Student: What is the target, and where does the binder sit on it?

Tutor: It is an RIIa domain-containing protein from Rhodosorus marinus, possibly just one domain of it. A nanobody is modelled against a site made mostly of two helical stretches and nearby loops. All structures and binding effects here come from computation, not measurement.

Student: Here is the target: MEEASAEEDLISEVEAVLRELTKECLRTQPKDMPGFCRSFLAPGSSGSEPDPVRPGLKQRPDDWLEFSTELEQTLKDLTKACLLEKPRDVRNFCYSYFQRRIGNK

And the starting nanobody: QVQLQESGGGLVQPGGSLRLSCAASGSSISTYYVGWYRQPPGKQREWVATITIGGFTFYADSVKGRFAISRDNAKNTVYLQMNDLKPEDTAVYYCNAFDGYDDSWGQGTQVTVSS

Backbone model:
């Protein structure tokens, strides 16, 4: 019971981060998705602001397919990493995840 | 341009279940992010659930654990399974499809949860 509750808390925190990322990525449709996600998750970043419209660039079908494929793969990879590592602070883990994907070794 | 038609609404007692369907025509639903929204009597339309192209699902806190959104691309349809219904779930339910450029909306289906 306690183990199921802890797993439910992890899943809930992962879902919350993915929800925020999905919302903002759909709103901005960034070309550099790892860079955007890192910046959005950075400590001290004020996450959301109500966005009553989806402003920004109008997309051609080709751009949408490429963007949506990258977003889906990003969500899948991030989810897998979170469930394997079971971090205490999911948001900070996700920030570090993207930081490693951008930075030099 | 995709056209959407909701169905499956009705009158149900508290604790009951309904399954809403959002049937798409004119385009394949497989390339759309699809959401369910609802408008309770006298209130603003509110977000309920979303399913992504890749099958990730997100829910409003008020429906988590009770509602499940799903997609059947072969039938060109998205569903909302609503369990453990409560009077506050009474609303007109709308589906929405987003392709990165345009939103498409259905006409809505009424759900009434009453003793």
């Amino acid at each position: 019971m306690e183990e199921a509750s802890a797993e439910e808390d992890l899943i809930s925190e992962v879902e919350a981060v993915l929800r925020e990322l999905t919302k903002e990525c759909l709103r901005t449709q960034p070309k550099d998705m790892p860079g955007f996600c890192r910046s959005f998750l950075a400590p001290g970043s004020s996450g959301s602001e109500p966005d009553p419209v989806r402003p920004g660039l109008k997309q051609r079908p080709d751009d949408w397919l490429e963007f949506s494929t990258e977003l889906e793969q990003t969500l899948k990879d991030l989810t897998k990493a979170c469930l394997l590592e079971k971090p205490r602070d999911v948001r900070n883990f996700c920030y570090s995840y993207f930081q490693r994907r951008i930075g030099n070794k | 341009q995709v056209q959407l038609q909701e169905s499956g609404g009705g009158l149900v007692q508290p604790g009951g279940s309904l399954r809403l369907s959002c049937a798409a025509s004119g385009s394949s639903i497989s390339t759309y992010y699809v959401g369910w929204y609802r408008q309770p009597p006298g209130k603003q339309r509110e977000w309920v659930a979303t399913i992504t192209i890749g099958g990730f699902t997100f829910y409003a806190d008020s429906v988590k654990g009770r509602f499940a959104i799903s997609r059947d691309n072969a039938k060109n349809t998205v569903y909302l399974q609503m369990n453990d219904l409560k009077p506050e779930d009474t609303a007109v339910y709308y589906c929405n499809a987003f392709d990165g450029y345009d939103d498409s909306w259905g006409q809505g289906t009424q759900v009434t949860v009453s003793s």

How do we number them?

Tutor: Sequentially along each chain, without an antibody scheme. Every mutation is in the binder, and each mutant is compared with the parent sequence, the best design so far.

Student: Are I53R, F56Y and F58W together likely to strengthen binding?

Tutor: No, they probably weaken it greatly. In the parent's CDR2, Ile53 rests on target Trp64, Phe56 on target Leu18, Leu75 and Lys76, and Phe58 along the target helix from Glu15 to Thr22. The mutant has no reliable pose. Added bulk and polarity may disturb this packing, but no single mutation can be blamed.

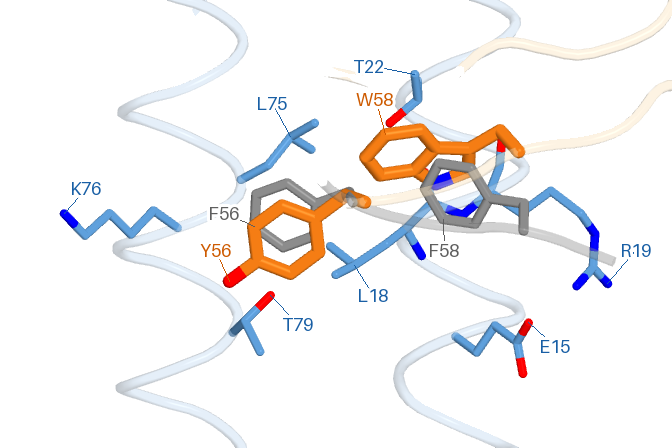
F58W and F56Y near target Leu18, Arg19, Leu75 and Lys76, with old side chains gray, new ones orange and target residues blue. The close-ups each come from a single predicted structure, whose polar contacts are dashed; the text follows the consensus of the predictions, so the two can differ.

Student: What does I53V alone do to affinity?

Tutor: It is predicted to lower it. Valine keeps the backbone hydrogen bond to target Glu72 but loses the packing against target Trp64. Being one carbon shorter, it presumably falls short of the ring.

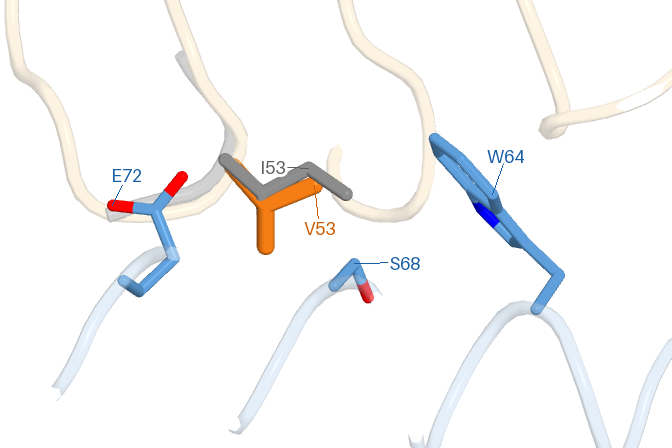
I53V beside target Trp64, Ser68 and Glu72.

Student: What happens when the binder carries G54S?

Tutor: Binding probably improves. Gly54 in CDR2 offers target Glu72 only a backbone hydrogen bond. Serine keeps it, packs against the glutamate and adds a second hydrogen bond, a likely source of the gain, since a hydroxyl suits a carboxylate. Binder Thr31 and Tyr33 also gain packing, though binder Asp99 loses its backbone bond to target Trp64. G54S joins the parent sequence.

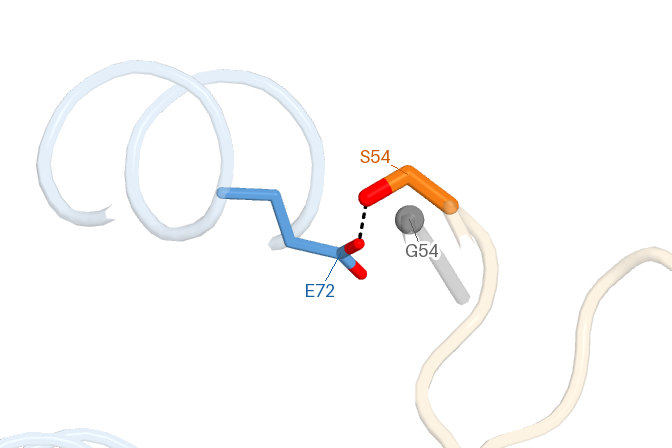
G54S beside target Glu72.

Student: With Ser54 present, could I53V give a tighter hold?

Tutor: No, a much looser hold is predicted. Valine again keeps the backbone bond and loses target Trp64. Binder Thr52 and Phe56 also stop packing on target Glu72, suggesting that the change unsettles neighbouring parts of CDR2.

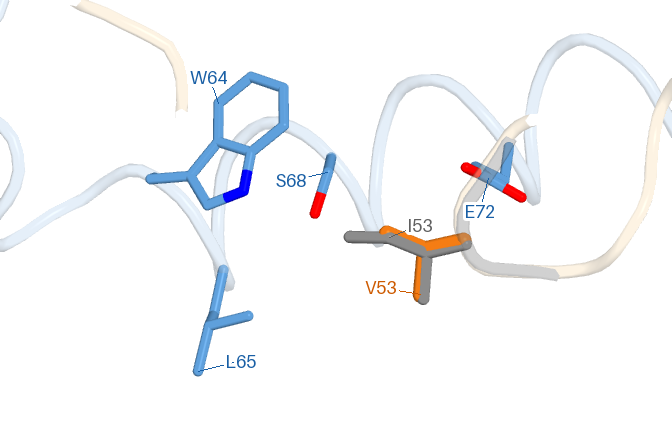
I53V among target Trp64, Leu65, Ser68 and Glu72.

Student: Are F56W, F98W and G100V likely to strengthen binding?

Tutor: No, they probably weaken it sharply. Binder Phe56 lies against target Glu72, Leu75 and Lys76. In CDR3, Phe98 touches target Leu26 and Trp64, and the Gly100 backbone bonds to target Gln29. All three residues grow, so crowding is plausible, but the mutant has no dependable pose to show it.

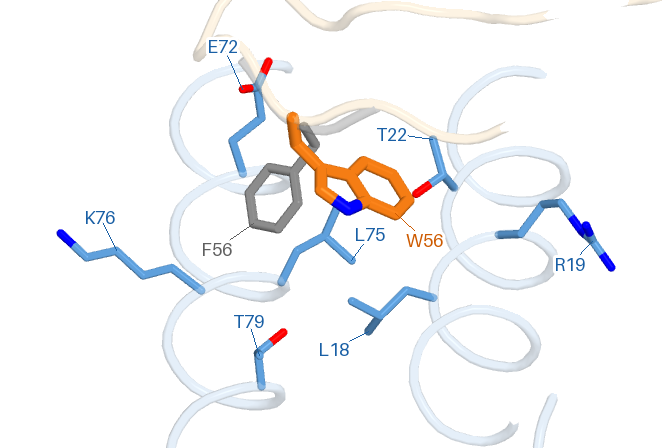
F56W, laid onto the parent's pose, near target Leu18, Glu72, Leu75 and Lys76.

Student: What do Y33L, F56V and D99N do to affinity?

Tutor: They are expected to lower it greatly, and the complex becomes uncertain. Tyr33 in CDR1 packs on target Leu26, Trp64, Ser68 and Glu72, and hydrogen-bonds to that glutamate. Leucine cannot make this bond, and valine at 56 offers less surface than a ring. Binder Asp99 only grazes target Trp64, so the lost aromatics are the likelier cause.

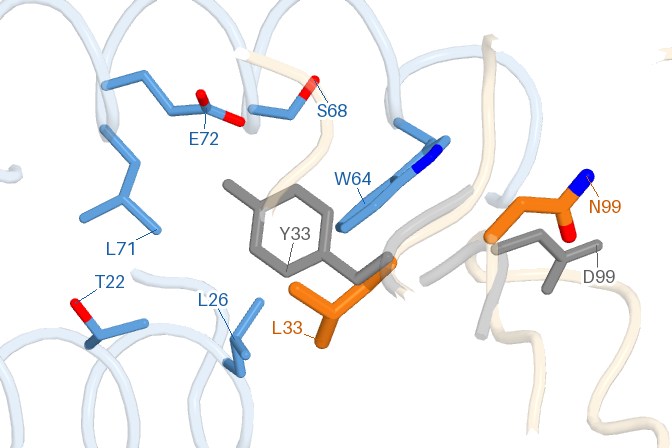
Y33L and D99N, laid onto the parent's pose, near target Leu26, Trp64, Ser68 and Glu72.

Student: What happens with Y33W, F58Y and Y101P?

Tutor: Binding probably deteriorates badly, with no trustworthy pose. Tryptophan replaces the binder's Tyr33 hydroxyl with bulk, position 58 brings a hydroxyl to a patch that includes target Leu18, and proline constrains CDR3 where Tyr101 touches target Pro61. Any of these could be responsible.

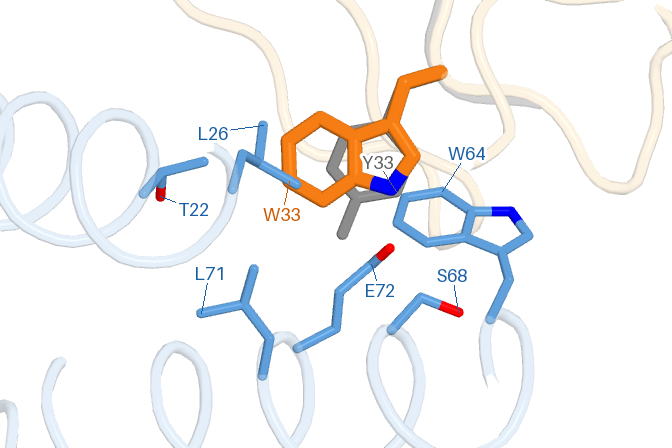
Y33W, laid onto the parent's pose, among target Thr22, Leu26, Trp64, Ser68 and Glu72.

Student: Could T52P, G100S and Y101F tighten the hold?

Tutor: No, the modelled hold is far looser and the placement unresolved. Thr52 in CDR2 hydrogen-bonds to target Glu72, which proline has no donor to do. The other two mutations alter CDR3 where it meets target Gln29 and Pro61, and their shares cannot be separated.

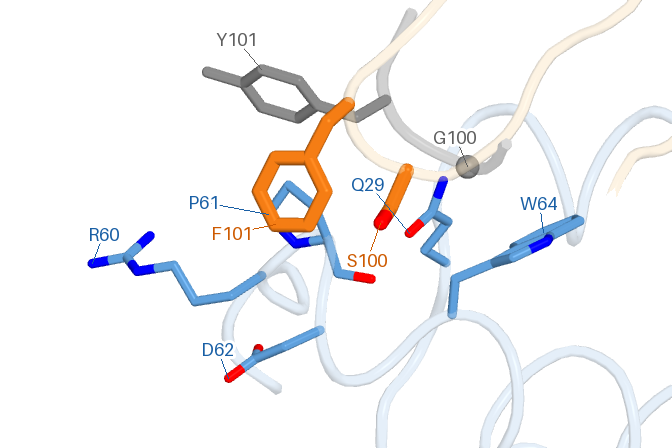
Y101F and G100S, laid onto the parent's pose, near target Gln29, Arg60 and Pro61.

Student: Is Y101I likely to strengthen binding?

Tutor: No, it is probably neutral. Binder Tyr101 touches target Pro61, while isoleucine touches Gln59, Arg60 and Pro61 on the same loop. Broader contact there brings no evident benefit, so the parent keeps tyrosine.

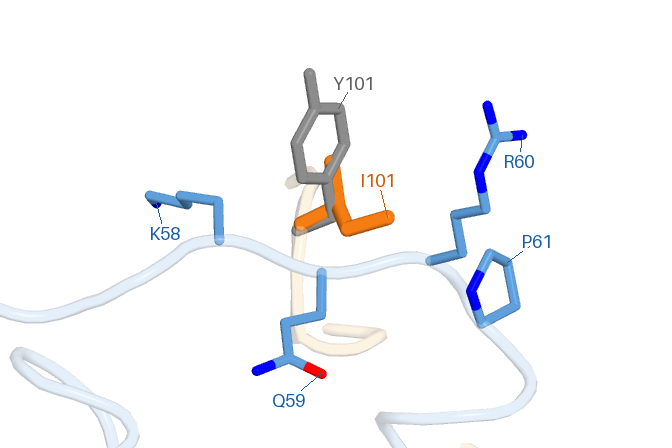
Y101I beside target Lys58, Gln59, Arg60 and Pro61.

Student: What does Y101F alone do to affinity?

Tutor: It lowers predicted affinity. The ring moves from target Pro61 to Arg60, and binder Thr52 loses its packing on target Glu72. Isoleucine also lacks a hydroxyl and is tolerated, so that absence is not a sufficient explanation. The shifted contacts may matter more.

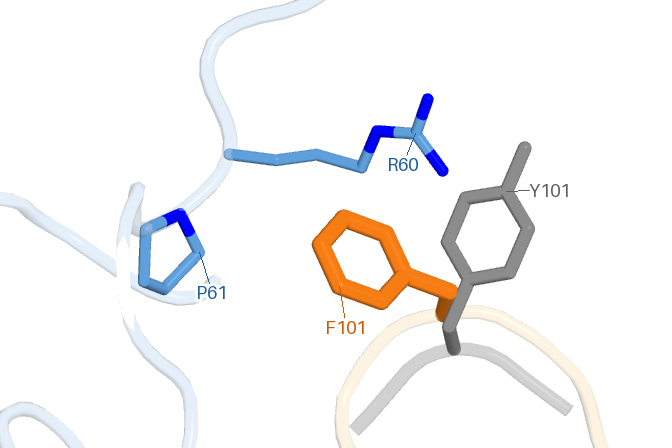
Y101F beside target Arg60 and Pro61.

Student: What happens when the binder carries I53A, F56I and Y101F?

Tutor: Binding probably deteriorates severely, and no convincing pose emerges. Alanine shortens the side chain that reaches target Trp64, isoleucine removes the ring against target Leu75 and Lys76, and Y101F is already unfavorable alone. The costs may add up.

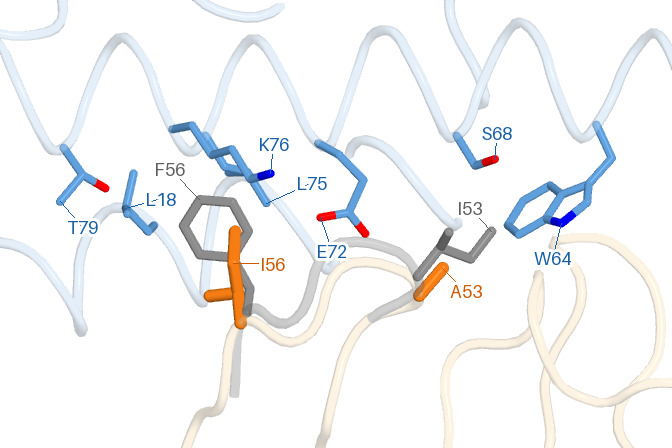
F56I and I53A near target Trp64, Glu72, Leu75 and Lys76.

Student: Could F56E give a tighter hold?

Tutor: No, a far looser one is expected, without a reliable pose. Glutamate might pair with target Lys76, but it also puts a negative charge beside target Glu72 and the nonpolar Leu75. Losing the ring's packing, perhaps compounded by repulsion, is a reasonable explanation.

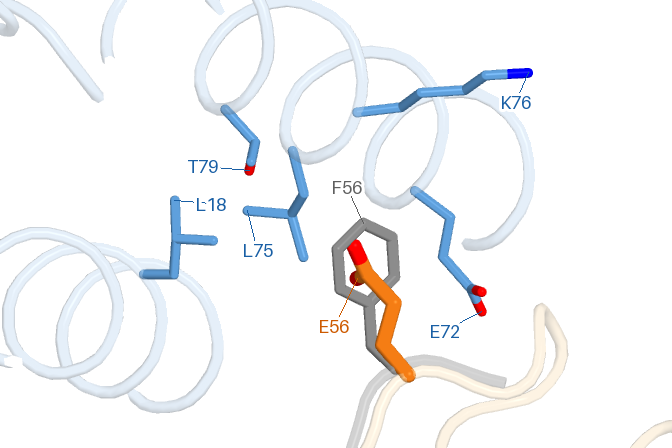
F56E, laid onto the parent's pose, near target Glu72, Leu75 and Lys76.

Student: Are I53V, Y59G and F98Q likely to strengthen binding?

Tutor: Yes, likely by a large margin, and all three enter the parent sequence. Binder Val53 only skims target Leu65, Ser68 and Glu72. The backbone at binder position 59, in CDR2, now bonds to target Glu15 instead of Arg19, and binder Asp61 loses its salt bridge to that arginine. Binder Gln98 keeps target Leu26 but leaves Trp64.

Meanwhile, binder Tyr33 trades target Glu72 for hydrogen bonds to the side chain and backbone of Ser68, and gains packing on Thr22. The smaller residues may let the interface settle differently. None can be credited individually, especially as I53V alone is unfavorable in both earlier parents.

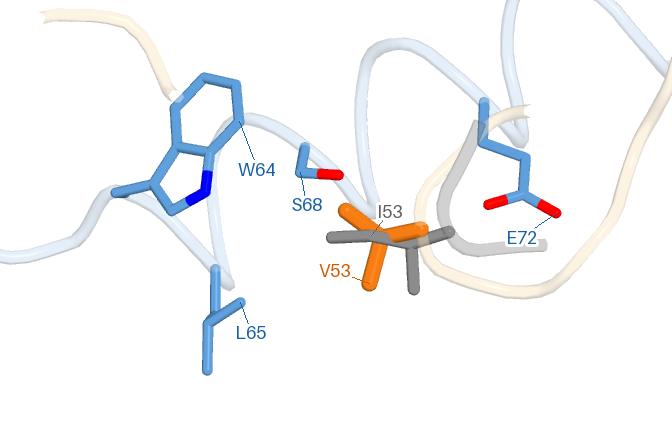
I53V near target Trp64, Leu65, Ser68 and Glu72.

Student: What do F56T, G59A and D99S do to this parent's affinity?

Tutor: They are predicted to lower it steeply, leaving the pose unclear. Binder Phe56 now spans target Leu18, Glu72, Leu75 and Lys76, too much for threonine to cover. Serine cannot keep the salt bridge that binder Asp99 now makes with target Arg60, and alanine may disturb the backbone bond to target Glu15.

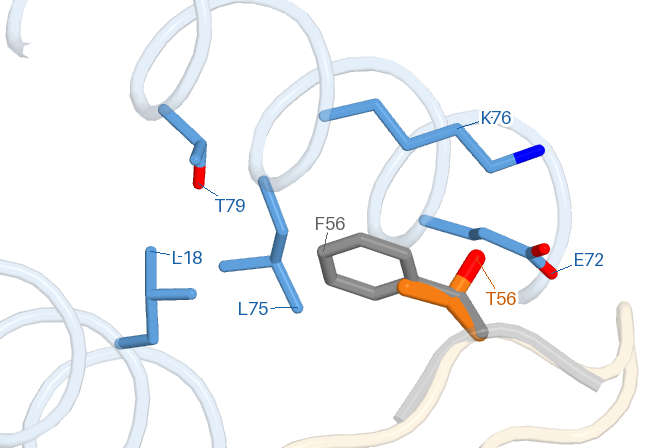
F56T, laid onto the parent's pose, near target Leu18, Glu72, Leu75 and Lys76.

Student: What happens with G59V?

Tutor: Binding probably deteriorates greatly, and the binder shifts. Valine loses the backbone bond to target Glu15 and just brushes Arg19. Binder Tyr33 gives up target Thr22 and Ser68 for Glu72 and Pro55. Earlier parents accommodate tyrosine at 59, so size alone seems an unlikely cause; this arrangement may need glycine's backbone freedom.

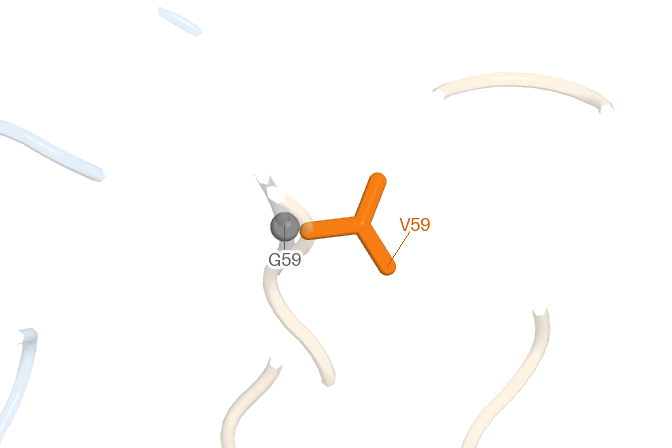
G59V, with the parent binder laid onto the new pose and no target residue close enough to draw.

Student: Could T52V, G55R and F56M tighten the hold?

Tutor: No, the computed hold is much looser, with no settled pose. Valine mimics binder Thr52's shape but lacks the hydroxyl for bonding to target Glu72. Arginine adds bulk where binder Gly55 scarcely meets that glutamate, and flexible methionine replaces the ring at 56. Any attraction between arginine and glutamate apparently fails to compensate.

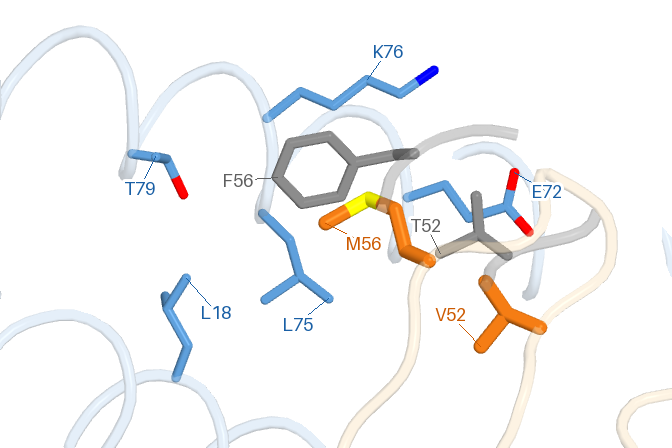
F56M and T52V near target Leu18, Glu72, Leu75 and Lys76.

Student: Is F56L likely to strengthen binding?

Tutor: No, it probably weakens it greatly, and the pose is again unreliable. Leucine stays nonpolar, so hydrophobicity alone seems insufficient. The patch of target Leu18, Glu72, Leu75 and Lys76 appears to need phenylalanine's flat shape and reach.

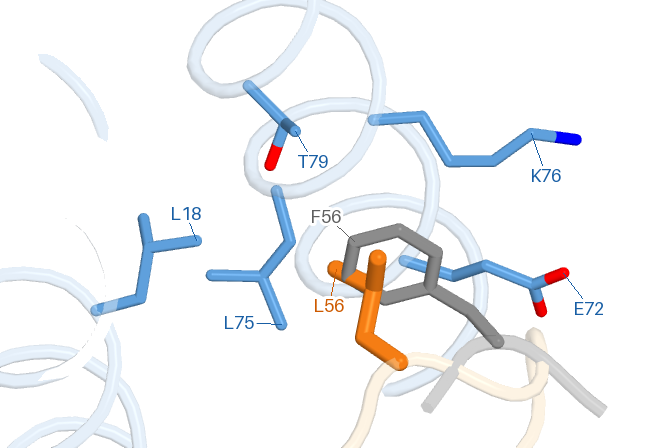
F56L among target Leu18, Glu72, Leu75 and Lys76.

Student: Which design comes out best?

Tutor: The one carrying I53V, G54S, Y59G and F98Q. It is predicted to bind far better than the start, with a confidently modelled interface: QVQLQESGGGLVQPGGSLRLSCAASGSSISTYYVGWYRQPPGKQREWVATITVSGFTFGADSVKGRFAISRDNAKNTVYLQMNDLKPEDTAVYYCNAQDGYDDSWGQGTQVTVSS

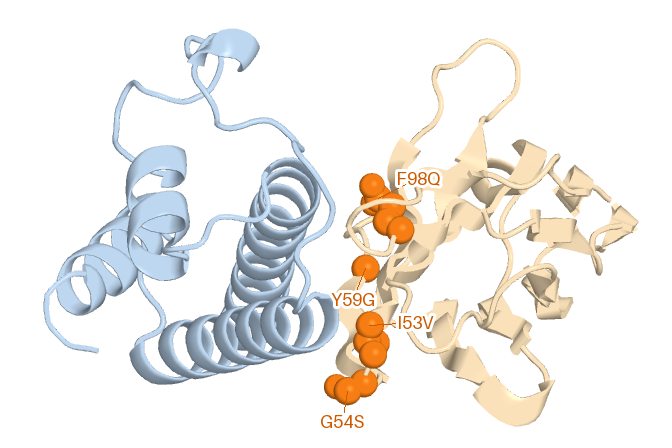
The final complex, with the target pale blue, the binder pale orange and side chains that differ from the start as orange spheres.

Student: So what does this target want from a binder?

Tutor: The predictions favor aromatic rings against its helices: binder Phe56 over target Leu18, Leu75 and Lys76, Phe58 along target Glu15 to Thr22, and Tyr33 against target Leu26 and Trp64 with its hydroxyl at Ser68. The evidence is strongest for Phe56, since positions 33 and 58 change only in combinations.

They also favor small hydroxyl side chains at binder positions 52 and 54 for target Glu72, glycine at 59 for a backbone bond to target Glu15, and aspartate at 99 facing target Arg60. Val53, Gly59 and Gln98 are supported as a set. They argue against replacing Phe56, shortening Ile53 on its own, putting valine at 59 or phenylalanine at 101, and assuming that more contact always means a better design.